# Designing a minibinder for 3-dehydroquinate dehydratase

The target is 3-dehydroquinate dehydratase from Rhodobacterales, possibly a single domain of it. The site is made largely of loops, bordered by helices and strands, and mixes nonpolar patches with charged side chains.

Target sequence: MKIGTVGAEGRGETDRLISQAAARLEEEGLRLSGIIKVLQDQPEGSHHCDMDVRVLPSDKTIRITQSLGQGSTGCRLNPAAIADAVASVEAEACTGLSDKADLFVLNKFGPEESEGRGFRTAIATALEQDIPVLVGMSGGADNKTAFAEFSAGLAEALPADVDAIVAWCLDAHRK

Starting 70-residue binder: SKLIDLVLNNPDADPKEIKKLLIEEFESLSDEELEIVKQYIYFNRYKTDNDEEADILTALYKKVEARLNQ

All structures and outcomes here are computed, so each verdict on binding is a prediction, not a measurement. Each round edits the best design so far and is compared with it.

## The interface's flanks

Problem 1. Are D12Y, D55N and T58E together likely to hurt the interaction?

Solution. Yes, they are predicted to hurt it. Binder Tyr12 rests against target Arg11 but loses the salt bridge Asp12 made. Binder Glu58 brings negative charge beside target Asp142, while binder Asn55 keeps the hydrogen bond to target Ala141's backbone. No single edit can be blamed.

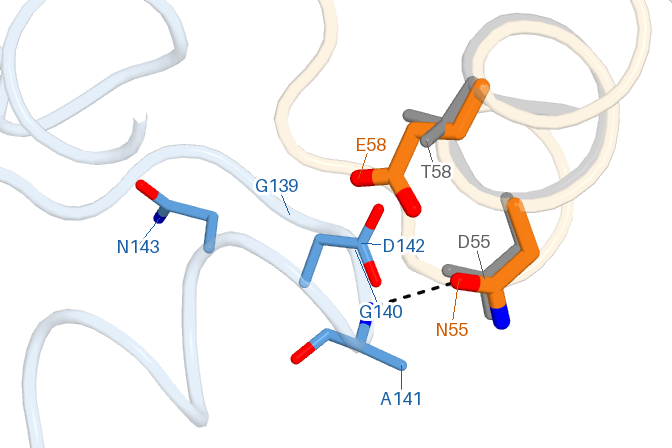
T58E and D55N near target Ala141 and Asp142, with old side chains gray, new ones orange and target residues blue. Each close-up shows one of several predicted models, with close polar atoms joined by dashes; only those that persist from model to model count as bonds in the text.

Problem 2. Say whether L8E with A54I raises predicted binding.

Solution. It doesn't; it lowers it. Binder Glu8 keeps Leu8's backbone hydrogen bonds but loses its nonpolar contact with target Leu68. The bulkier binder Ile54 touches target Gly140 as well as Gly139, and the backbones of binder Tyr46 and Thr48 lose hydrogen bonds to target Ser138 and Gly139. Lost packing or crowding could be responsible.

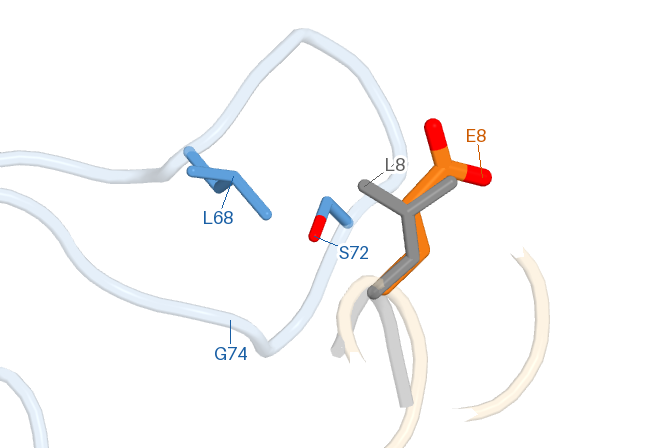
L8E beside target Leu68, Ser72 and Gly74.

## Around target Arg11 and Gly139

Problem 3. Can I order K47E with E53D without expecting to lose binding?

Solution. Yes, predicted binding holds steady. Binder Glu47 escapes Lys47's like-charge pairing with target Arg11 but meets another with target Asp15. Binder Asn44 and Tyr46 gain hydrogen bonds while Asp12 loses its salt bridge, so the effects may cancel. Binder position 53 has no lasting target contact.

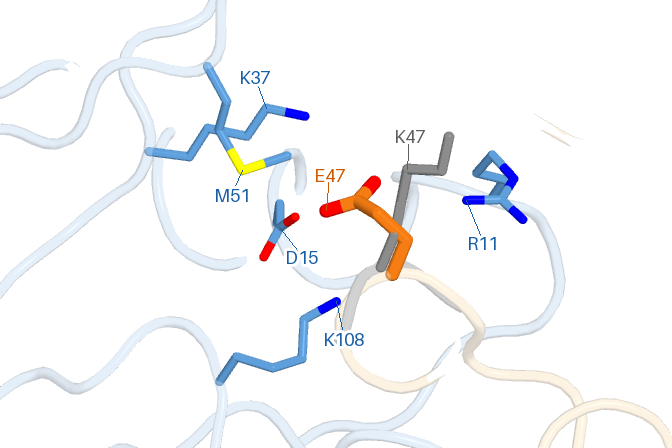
K47E among target Arg11, Asp15 and Met51.

Problem 4. If L34F, K47E and V64L were the only differences, would predicted binding remain the same?

Solution. Yes, roughly. Binder positions 34 and 64 hold no steady contact with the target before or after. Binder Glu47 still touches target Met51 and again appears to exchange one repulsion for another.

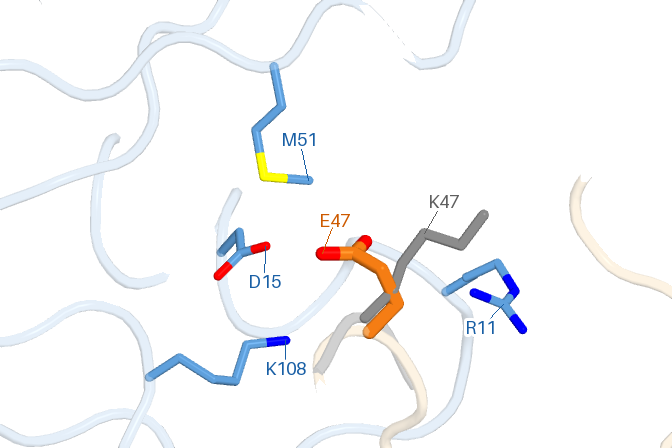
K47E with target Arg11, Asp15, Met51 and Lys108.

Problem 5. Does A54G disrupt the modelled association?

Solution. No, it is predicted to promote association, and it is carried forward. Binder Ala54 pressed against target Gly139, whereas glycine only grazes that loop. Binder Tyr46 gains a hydrogen bond to target Asn107, and binder Asp49 bonds to the backbone of target Gly12 and Glu13. Removing the methyl group may let the binder settle closer.

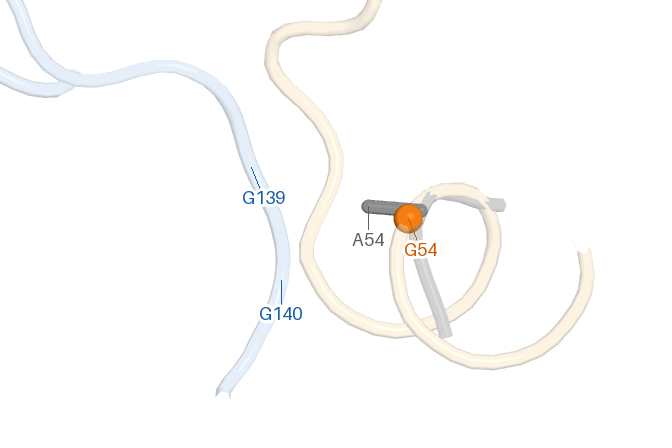
A54G opposite target Gly139 and Gly140.

Problem 6. Could you assess whether K47E with D55Q makes a better or a worse predicted binder?

Solution. A worse one. Binder Glu47 trades a backbone hydrogen bond to target Lys108 for a salt bridge, but leaves target Met51 and sits near target Asp15. Binder Gln55 loses the hydrogen bond to target Ala141, perhaps through its extra length. Binder Val7, Asp12 and Tyr46 also lose contacts, and either edit could contribute.

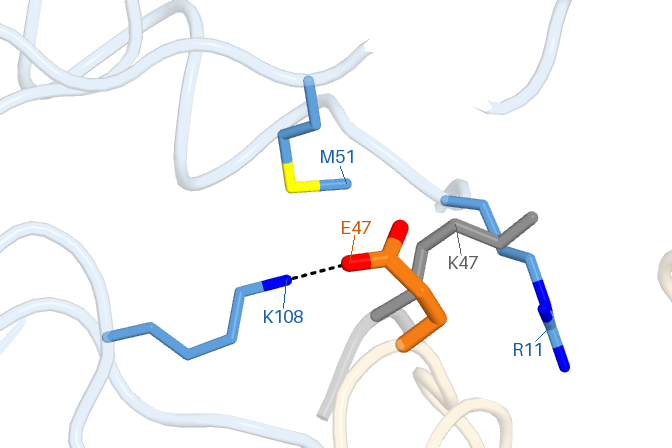
K47E near target Arg11, Met51 and Lys108.

Problem 7. Is T48A likely to hurt the interaction?

Solution. No, the predicted interaction stays about the same, and Thr48 is retained. This binder residue bonds to target Gly139 through its backbone, which alanine can also do.

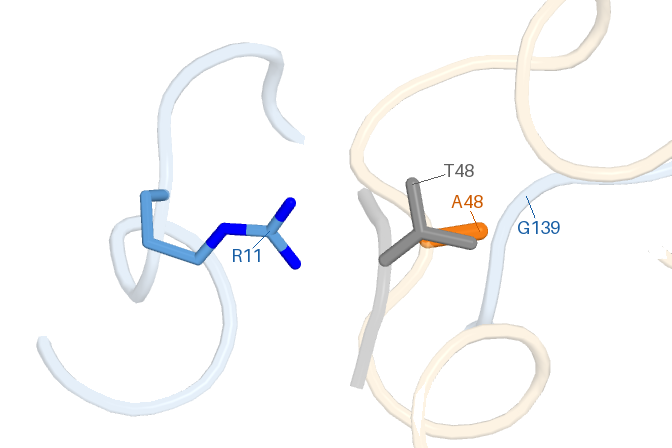
T48A with target Arg11 and Gly139.

Problem 8. Say whether N9G, E53D and D55N raise predicted binding.

Solution. They don't; it is essentially flat. Binder Gly9 preserves the backbone hydrogen bond to target Thr73, binder Asn55 preserves the bond to target Ala141, and binder position 53 still has no steady partner.

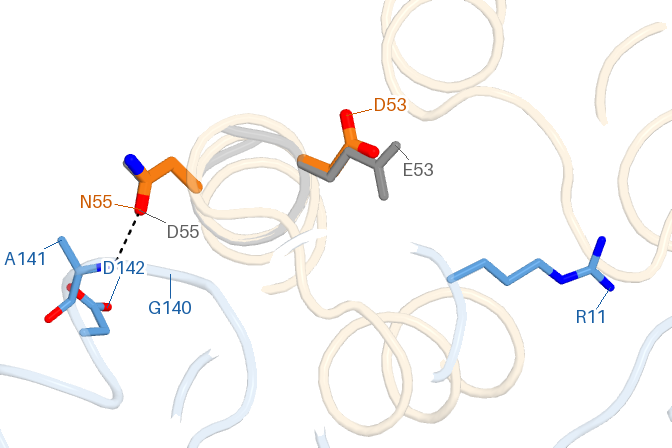
D55N and E53D with target Gly140, Ala141 and Asp142.

Problem 9. Can I order D49H without expecting to lose binding?

Solution. No, predicted binding drops. Binder Asp49 forms hydrogen bonds with target Gly12, Glu13 and Thr14 and a salt bridge with target Lys108. Histidine manages only contact with Thr14 and a hydrogen bond to Lys108. This pocket of hydrogen-bond donors and positive charge apparently suits a compact carboxylate.

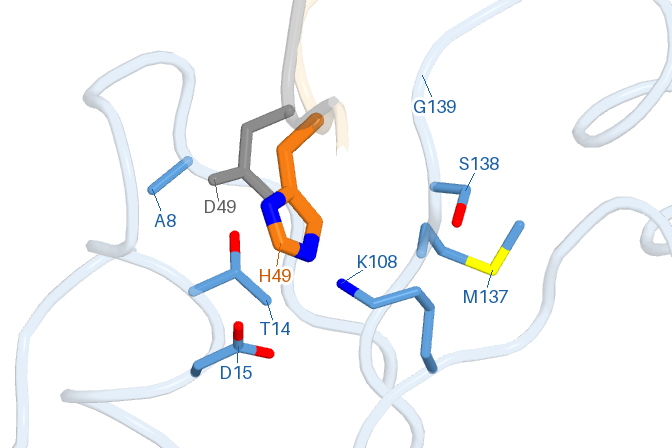
D49H near target Thr14 and Lys108.

## Target Leu68, Arg76 and Asp142

Problem 10. If Y40G were the only difference, would predicted binding remain the same?

Solution. No, it would decrease. Binder Tyr40 lies against target Leu68 and Gly74, a surface glycine scarcely reaches. Binder Tyr46 also loses contact with target Asn107 and Pro111, suggesting that the ring at 40 helps seat the whole helix.

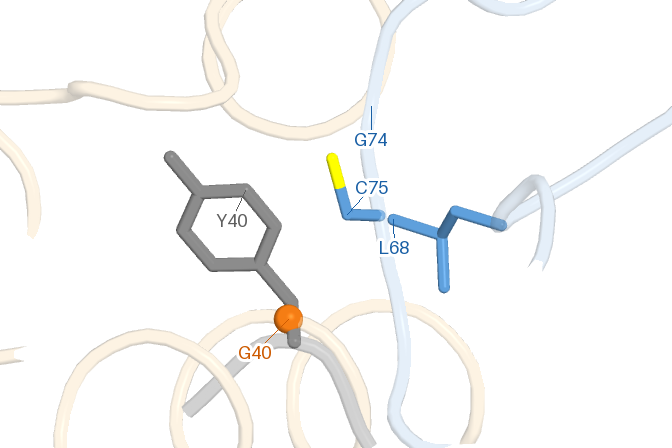
Y40G beside target Leu68, Gly74 and Cys75.

Problem 11. Do Y40K, E53I and D55R disrupt the modelled association?

Solution. Yes, the predicted loss is large. Binder Lys40 reaches target Leu68 but not Gly74, and binder Arg55 gives up the hydrogen bond to target Ala141. Binder Ile53 has no steady contact, while binder Tyr46 and Lys47 lose hydrogen bonds. Disturbing two separate patches may explain the severity.

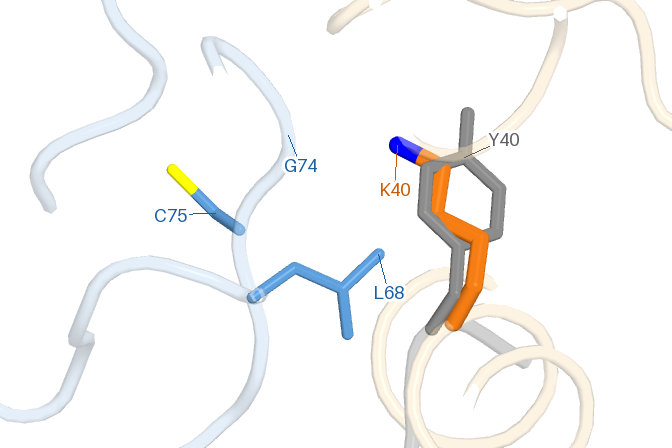
Y40K beside target Leu68, Gly74 and Cys75.

Problem 12. Could you assess whether Q39Y with T58E makes a better or a worse predicted binder?

Solution. A better one, and both edits are kept. Binder Tyr39 lies against target Arg76, without Gln39's hydrogen bond. Where binder Thr58 simply touched target Asp142, Glu58 bonds to the backbone of target Ala141, Asp142 and Asn143, plausibly capping that helix despite the nearby like charge. These bonds were absent in round 1, before A54G, so context may matter. Neither edit is tested alone.

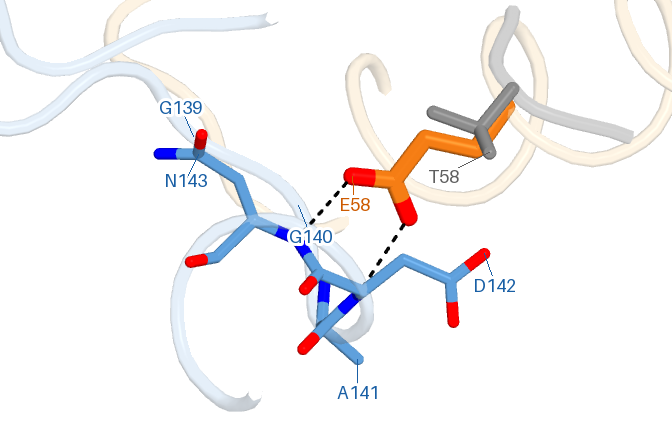
T58E with target Ala141, Asp142 and Asn143.

## Target Pro111 and the arginines

Problem 13. Are R45M, N50S and D55N likely to hurt the interaction?

Solution. No, they are predicted to help, and all are carried forward. Binder Met45 keeps Arg45's contact with target Pro111 but loses its salt bridge to target Glu115. Binder Ser50, like Asn50, only brushes the target, and binder Asn55 keeps the bond to target Ala141. Methionine may suit the nonpolar proline, but the contacts don't clearly explain the gain.

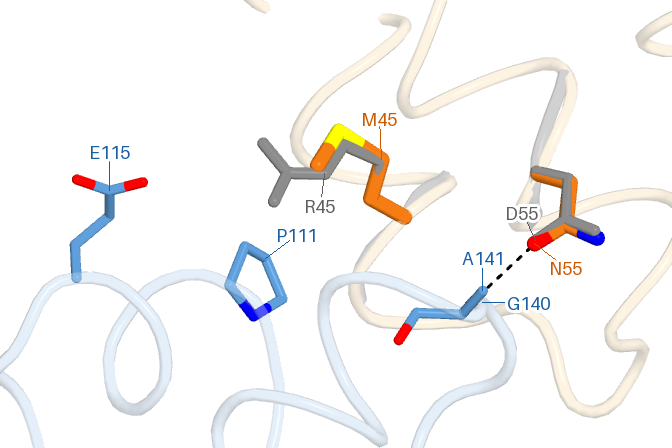
R45M and D55N with target Pro111, Glu115 and Ala141.

Problem 14. Say whether P11L with D12Q raises predicted binding.

Solution. It doesn't; little changes, and neither edit is kept. Binder position 11 shifts its contact from target Thr73 to Cys75, while binder position 12 swaps its salt bridge with target Arg11 for a backbone hydrogen bond.

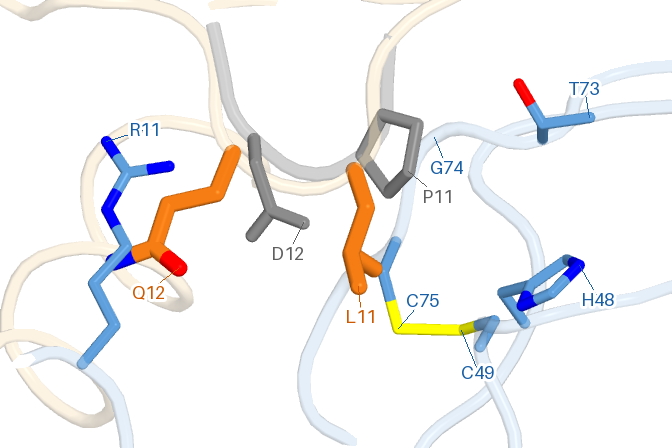
P11L and D12Q near target Arg11, Thr73 and Cys75.

Problem 15. Can I order Y39E without expecting to lose binding?

Solution. Yes, predicted binding holds steady, so Tyr39 stays. Binder Glu39 still rests on target Arg76 and adds a salt bridge, whose benefit may be offset by the cost of shedding water.

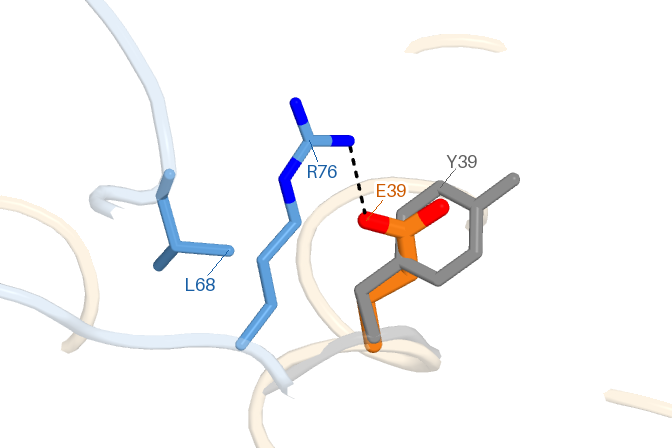
Y39E near target Leu68 and Arg76.

## The whole interface

The best design overall carries Q39Y, R45M, N50S, A54G, D55N and T58E. It is predicted to bind far better than the start, with a confidently modelled interface.

Final sequence: SKLIDLVLNNPDADPKEIKKLLIEEFESLSDEELEIVKYYIYFNMYKTDSDEEGNILEALYKKVEARLNQ

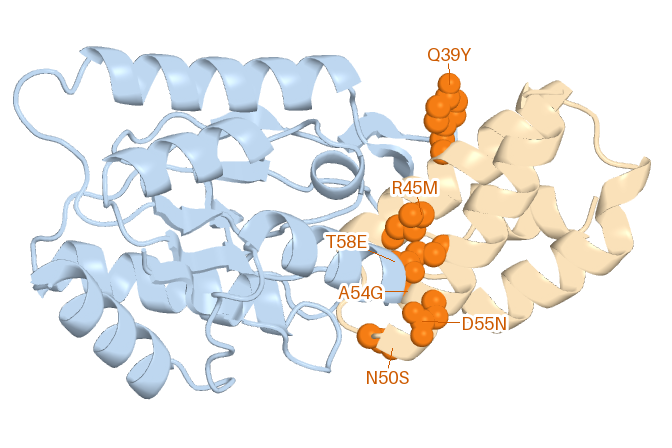
The final complex, with the target pale blue, the binder pale orange and changed side chains as orange spheres.

The predictions favor an aromatic binder face. Tyr40 joins Leu8 against target Leu68, while binder Tyr42, Phe43 and Tyr46, never edited, together cover target Met51, Leu77 and Pro111. Binder Asp49 supplies a carboxylate for target Thr14 and Lys108.

Along target residues 139–143, the predictions favor binder glycine at 54, aspartate or asparagine at 55, and glutamate at 58 when it reaches the backbone. Support for Glu58 and Met45 comes only from combined edits. Binder position 39 accepts tyrosine or glutamate.

The predictions argue against removing the ring at binder position 40 or placing histidine at 49 and, less certainly, against charge at 8, bulk at 54 or long side chains at 55.